The most distinctive residue of this site is a phenylalanine set among glycines in a loop of the target, a glutaredoxin domain-containing protein from Bacillota. The design is an 85-residue helical minibinder. Nothing here rests on binding measurements; every structure and outcome is predicted.

Target sequence: MLEVYIKEGCPYCEKQLEVFKRKNLEYKLYNVSVDPEALKRAREEYKADKVPVVVEDGAVKNIGFGGGG

Starting binder: SSFSEEMREEARELRELAKRGEADIEDAYWVAWQMFMMGPEQGRLGIRVFEAVAEQNPEEAREYREELEEMKRDVEKNPGAAEEI

Modelled complex:
């Protein structure tokens, strides 16, 4: 299952969501601007200091735009 | 990492379609963005694929000219181009 962590006003987050939409991929959306538990998971569990964060089956695939892992 | 591999395979397929003049430029644009989000090396490959498609569809490519230049600049920027949390 794909999960994506975004925040309000994030242009690269918008591009990531458009890619998922065009591919008809199923994903869970977490908005860290309004979801404190999602923010905590992104920071503490996935050790992300920026968005977008893409997680596949519990494994972080990318953190931030052009992060390469 | 099936997601990443699927995106790389799609880029390769678009490249072959572009050689035949059959590729969809909108698909190539979004694949290039997704590859860029996977890393700068992958992003440069995605840009090359998009450019090949653009050469085969010059009228349509005009609508993406500004976006392509933006993507090229962003690929050369530090990988930290993101929103902090």
């Amino acid at each position: 299952m794909l999960e994506v962590y975004i925040k309000e006003g994030c242009p690269y987050c918008e591009k990531q969501l458009e890619v998922f939409k065009r591919k008809n991929l199923e994903y869970k959306l977490y908005n860290v601007s309004v979801d404190p538990e999602a923010l905590k998971r992104a920071r503490e569990e996935y050790k992300a200091d920026k968005v977008p964060v893409v997680v596949e089956d519990g494994a972080v695939k990318n953190i931030g735009f052009g992060g390469g892992g | 990492s099936s997601f990443s591999e699927e995106m790389r395979e799609e880029a390769r397929e678009l490249r072959e379609l572009a050689k035949r003049g059959e590729a969809d430029i909108e698909d190539a644009y979004w694949v290039a963005w997704q590859m860029f989000m996977m890393g700068p090396e992958q992003g440069r490959l995605g840009i090359r694929v998009f450019e090949a498609v653009a050469e085969q569809n010059p009228e349509e490519a005009r609508e993406y000219r500004e976006e392509l230049e933006e993507m090229k600049r962003d690929v050369e920027k530090n990988p930290g181009a993101a929103e902090e949390i």

Each variant is made from the running best, initially the starting binder. Target residues are always identified as such, and all others belong to the binder.

## Variant 1: E83F

E83 is a loop residue with no assignable contacts, because the starting binder cannot be placed reliably on the target. E83F yields a binder predicted to grip about as firmly as the running best. It still has no defined binding mode, and the mutation is dropped.

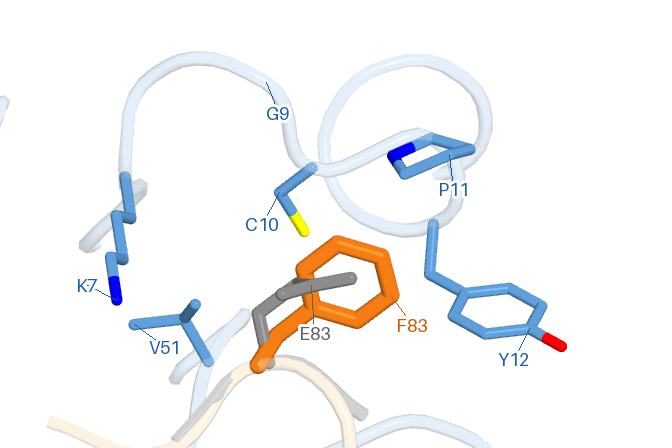
E83F near target Y12 and V51, with the old side chain gray, the new one orange and target residues blue. Each close-up shows one of several predicted models, with close polar atoms joined by dashes; only those that persist from model to model count as bonds in the text.

## Variant 2: W30Y+W33L+A82S+I85Q

Two tryptophans in helix 2 and two loop residues change, none with known contacts. Predicted engagement of the target strengthens, and this becomes the running best.

The binder now docks against a target helix. Y30 hydrogen-bonds to target E18 and lies against target E18, V19 and R22, while L33 meets target K15 and V19. S82 and Q85 make no lasting contact. The less bulky pair in helix 2 plausibly lets the surfaces meet, though no single mutation can take the credit.

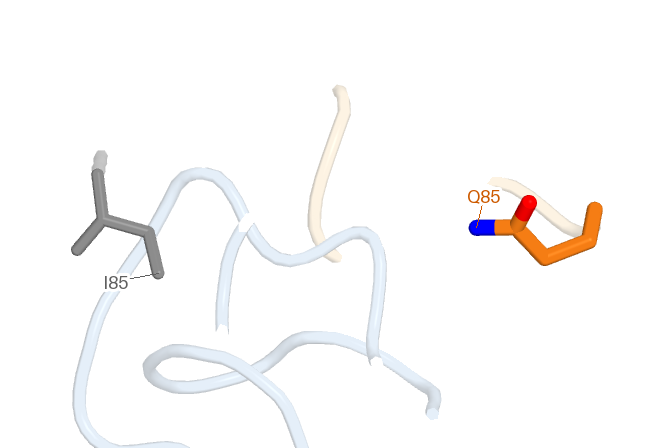
I85Q, with the old binder overlaid on the new pose and no target residue near enough to draw.

## Variant 3: M37A

M37, in helix 2, rests on target Y12 and Q16. For the M37A variant, computed affinity improves, and the mutation is kept. A37 sits against target F65, the loop phenylalanine, and neighboring F36 gains a backbone-to-backbone hydrogen bond with target G66, although Y29 loses its bond to target K15. A methyl group probably lets the helix approach the target loop more closely than methionine does.

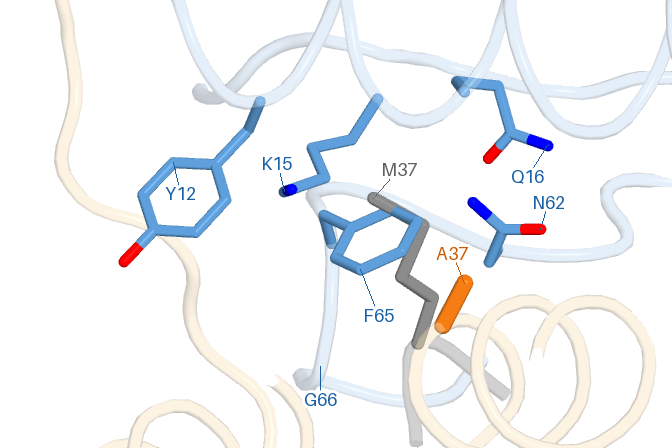
M37A among target Y12, Q16, F65 and G66.

## Variant 4: Y30R+L33M+E67Y+A81L

Y30 covers target E18, V19 and R22, and L33 touches target V19 and F65. In helix 4, E67 forms a salt bridge with target K15, while loop residue A81 meets target K50. Predicted affinity falls far below the running best, and no reliable docking remains. Placing arginine beside target R22 and removing the acid from target K15 could both hurt, but the effects cannot be separated.

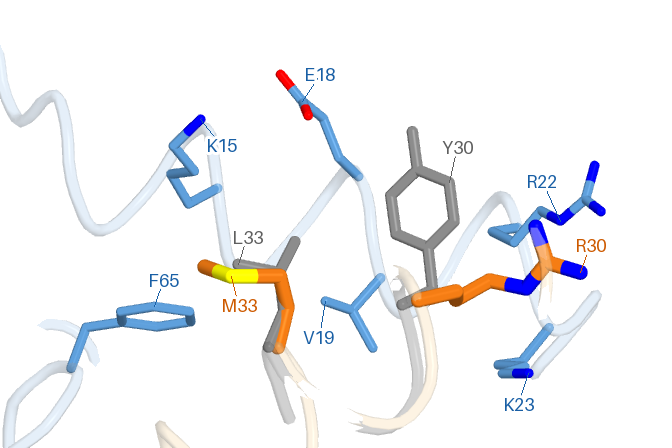
Y30R+L33M overlaid on the earlier pose, near target E18, V19, R22 and F65.

## Variant 5: F3W

F3, in helix 1, nestles against target L2, F20 and L25, with a backbone hydrogen bond to target E56. The predicted verdict on F3W is greatly reduced binding. W3 keeps that bond and touches target L2, F20, V54 and E56, but leaves target L25. Q34 also loses its hydrogen bond to target N62. The larger indole may fit this hydrophobic patch only at the expense of contacts elsewhere.

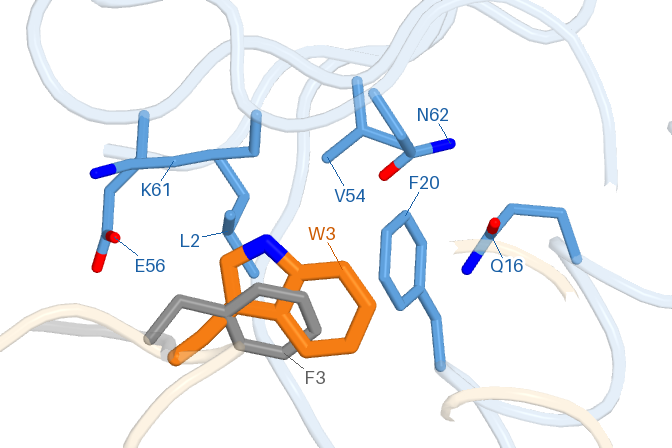
F3W beside target L2, F20, V54 and E56.

## Variant 6: L33A

L33 lies against target V19 and F65. L33A yields a binder expected to grip more firmly, and it becomes the running best.

A33 retains only target F65, and the binder shifts. F3 reaches target V54, Q34 meets target F65, and Y29 regains its bond to target K15, while F36 loses its bond to target G66. As at position 37, trimming a side chain seems to let other residues seat better.

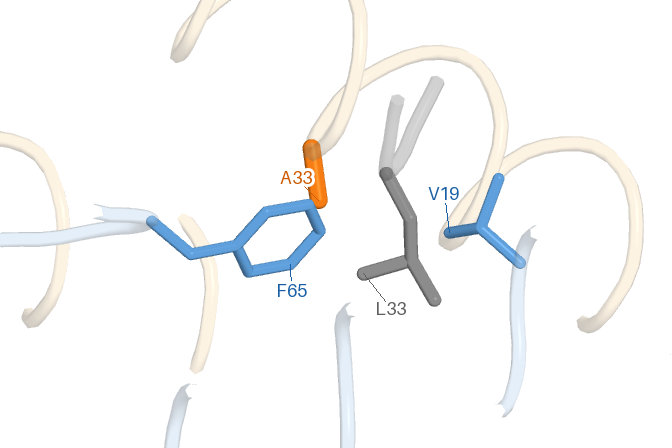
L33A beside target V19 and F65.

## Variant 7: G80A

G80 is a loop residue with no persistent target contact. Modelled engagement by the G80A variant stays about the same. The added methyl finds no partner either, and glycine is kept.

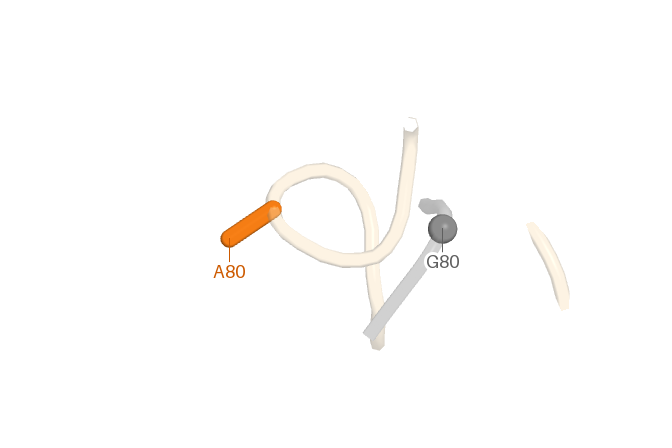
G80A, with the old binder overlaid on the new pose and no target residue in drawing range.

## Variant 8: D74A

D74, in helix 4, hydrogen-bonds to target Y12 and touches target G67. For D74A, predicted affinity declines sharply. Alanine holds neither contact, and D24 loses a salt bridge with target R22. New packing of F36 against target G66 and G67 does not compensate. The carboxylate probably anchors this helix by accepting a hydrogen bond from the tyrosine.

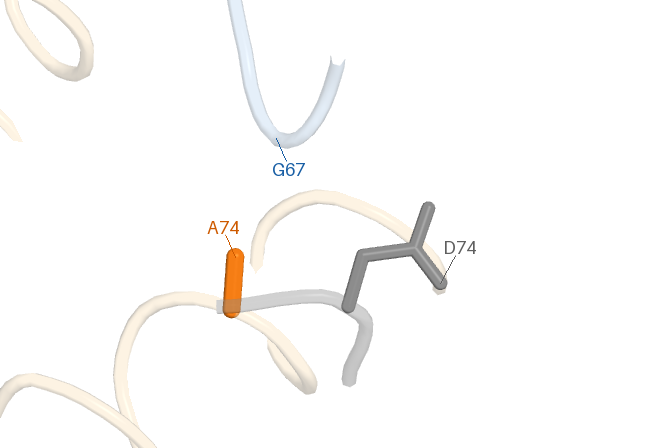
D74A near target G67, with the old binder overlaid on the new pose.

## Variant 9: S4T+E6D

In helix 1, S4 grazes target K61, and E6 grazes target K23 and L25. Computed affinity improves over the running best, so both mutations carry forward. T4 still only brushes target K61, and D6 only target K23. These contacts do not explain the gain.

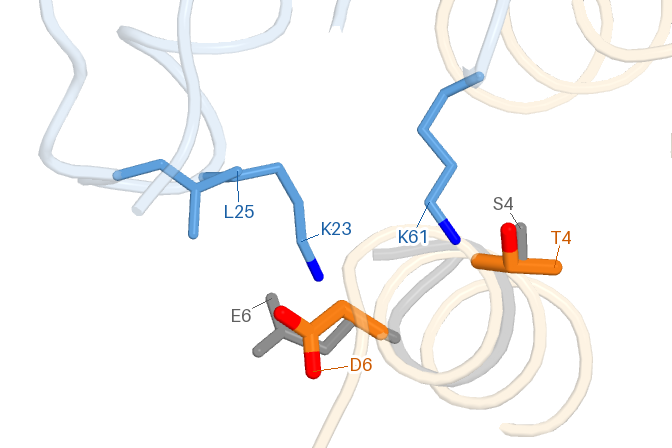
S4T+E6D near target K23, L25 and K61.

## Variant 10: E83F

In the now docked binder, E83 has no regular partner on the target. The modelled verdict on E83F is reduced binding.

F83 reaches a broad patch made of target V32, L39, A42, R43 and A48 through V51. The binder moves, gaining a backbone bond from A37 to target G66 and packing of D74 against target Y12, but F3 leaves target V54 and Q34 leaves target F65. Reaching the extra patch apparently pulls the main interface out of position.

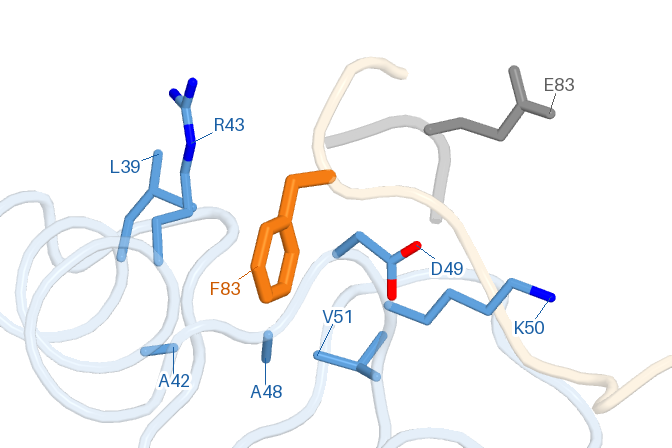
E83F near target L39, R43, K50 and V51, with the old binder overlaid on the new pose.

## Variant 11: A33L

A33 rests on target F65. Restoring leucine yields a binder predicted to grip far less firmly than the running best. L33 meets target K15 and V19 instead, and the pose changes. T4 settles against target K61 and F36 bonds to target G66, but F3 loses target V54 and K61, and Q34 loses target F65. This largely reverses variant 6, suggesting that leucine acts as a wedge.

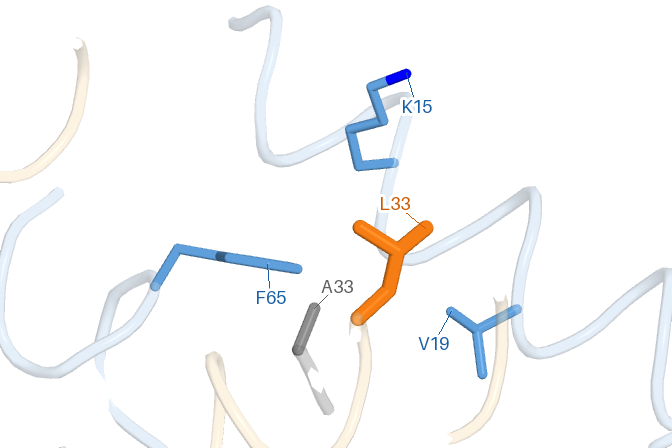
A33L among target K15, V19 and F65.

## Variant 12: T4Q

T4 makes only glancing contact with target K61. Predicted engagement by the T4Q variant weakens. Q4 lies more fully against that lysine, and the shifted binder gains a salt bridge from D27 to target K23 and backbone bonds from F36 and A37 to target G66. However, A33 and Q34 leave target F65, and Q34 loses its bond to target N62. Those central contacts seem worth more than the additions.

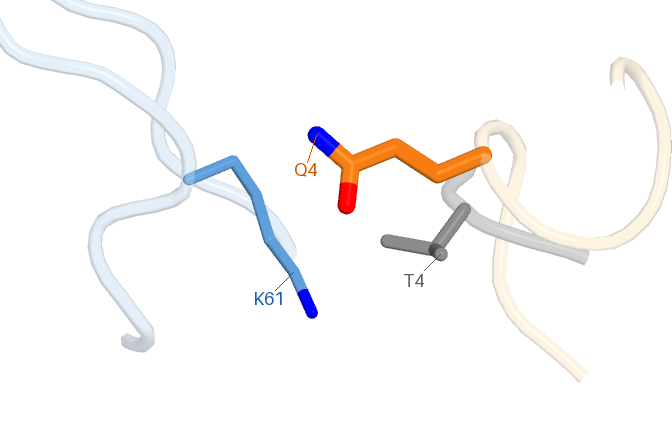
T4Q beside target K61.

## Variant 13: S2M+E26D+A37L+E67K

S2 skims target E56 and K61, and A37 sits against target N62 and F65. E26 and E67 form salt bridges with target R22 and K15, respectively. For this variant, computed affinity declines steeply, and its placement becomes uncertain. Leucine may crowd the target loop, and K67 would face a like charge, but neither is tested alone.

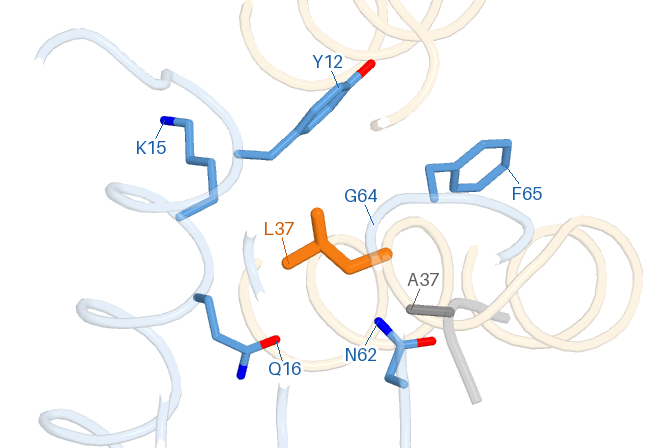
A37L among target Y12, Q16, N62 and F65.

## Variant 14: F3Y+D27S+Q34D+S82T

F3 occupies the hydrophobic patch around target F20, and D27 pairs with target R22. Q34 hydrogen-bonds to target Q16 and N62 while touching target V19 and F65; S82 has no stable partner. Predicted affinity drops far below the running best, with no dependable pose. Possible causes include a hydroxyl in the greasy patch, the missing salt bridge, and an aspartate that lacks glutamine's reach and hydrogen-bond donor.

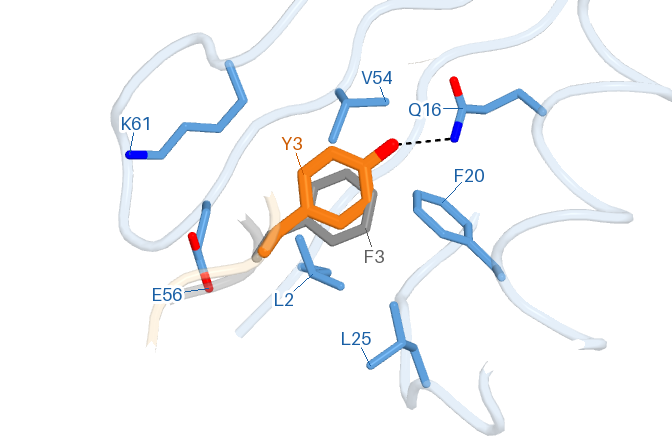
F3Y among target L2, F20, L25 and V54.

## Variant 15: G80A

In the current running best, G80 just brushes target D49. The computed verdict on G80A is essentially unchanged binding. A80 has no lasting contact, consistent with a peripheral position, and glycine again stays.

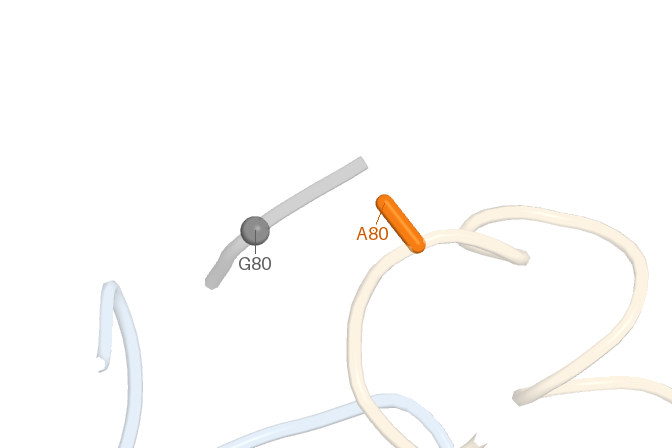
G80A, with the old binder superimposed on the new pose and no target residue close enough to show.

## Variant 16: A33L+G80A

A33 contacts target F65, and G80 grazes target D49. The pair yields a binder expected to grip far less firmly. L33 moves to target V19, and A80 skims target K50. In the shifted pose, Q34 loses target F65 and A37 loses target N62, despite new contacts from T4, S82 and E83. Given the two single mutations, leucine is the likely cause.

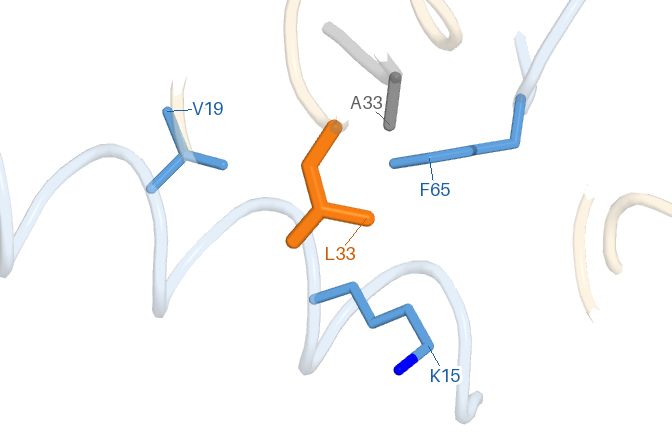
A33L near target K15, V19 and F65.

## Variant 17: Q34G+D74E+V75I+G80S

Q34 bonds to target Q16 and N62, and D74 to target Y12. V75 rests on target G66, and G80 brushes target D49. Modelled engagement weakens greatly, leaving no trustworthy docking. Glycine removes the bridging amide and may destabilize helix 2, while larger residues at 74 and 75 may fit poorly against the target. Their individual shares are unknown.

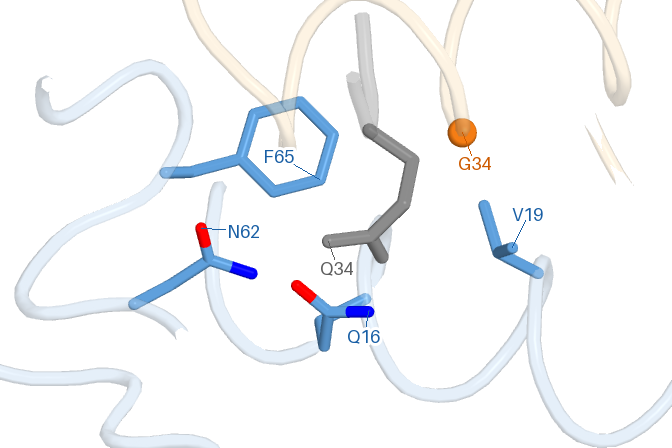
Q34G among target Q16, V19, N62 and F65.

## Variant 18: F3R

The F3 ring contacts target L2, F20, L25, V54 and K61. For F3R, predicted affinity declines severely, and the binder can no longer be placed with confidence. A charged guanidinium is probably too costly to bury in this mostly nonpolar patch.

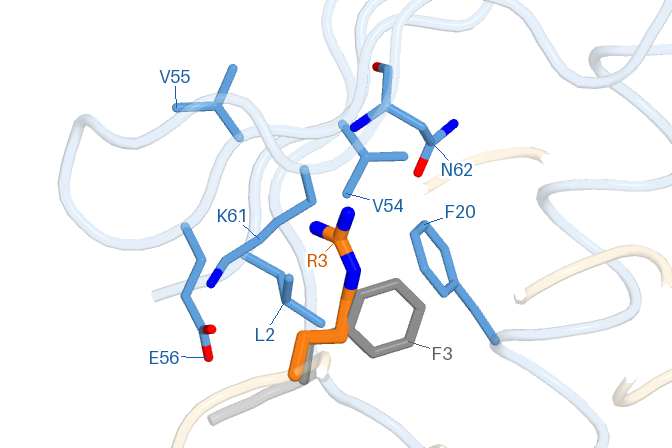
F3R overlaid on the earlier pose, near target L2, F20, V54 and E56.

## Variant 19: T4Q+Q34G

T4 grazes target K61, while Q34 links target Q16, V19, N62 and F65. Computed affinity is lower than for the running best. Q4 leans on target K61, and G34 only skims target V19. The binder shifts, gaining contacts with target Y12, K15 and G66, but M7 loses target K23, A33 loses target F65 and A37 loses target N62. T4Q also does worse alone, so the cost of Q34G remains unclear.

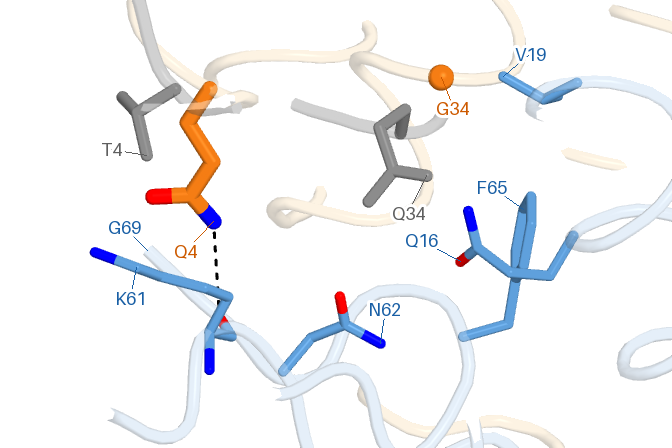
T4Q+Q34G near target Q16, K61, N62 and F65.

## What the predictions favor

The overall best is variant 9, predicted to bind far better than the start and with a confidently modelled interface. It carries S4T+E6D+W30Y+W33A+M37A+A82S+I85Q.

Final binder: SSFTEDMREEARELRELAKRGEADIEDAYYVAAQMFAMGPEQGRLGIRVFEAVAEQNPEEAREYREELEEMKRDVEKNPGASEEQ

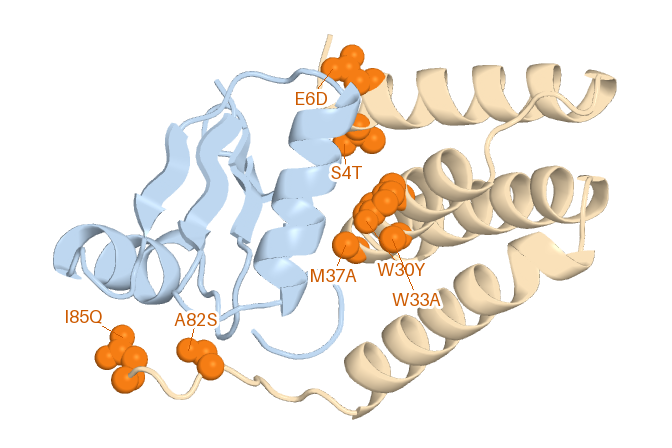
The final complex, with the target pale blue, the binder pale orange and side chains that differ from the start as orange spheres.

Single mutations give the clearest guidance. The predictions favor phenylalanine at binder position 3 for the hydrophobic patch around target F20, alanines at 33 and 37 against target F65, and aspartate at 74 to hydrogen-bond with target Y12.

Other preferences rest on modelled contacts and combined mutations. Y30 lays an aromatic ring along the target helix, and Q34 offers an amide to target Q16 and N62. M71 and V75 supply nonpolar packing against the target's glycine-rich loop. Acids match the target's basic residues: E10 with target K23, E26 and D27 with target R22, and E67 with target K15, which also bonds to Y29.

The predictions disfavor tryptophan or arginine at 3, glutamine at 4, bulk at 33 or 37, and alanine at 74. An extra contact, such as phenylalanine at 83, is best avoided when it unseats F3 from its patch or draws helix 2 away from target F65.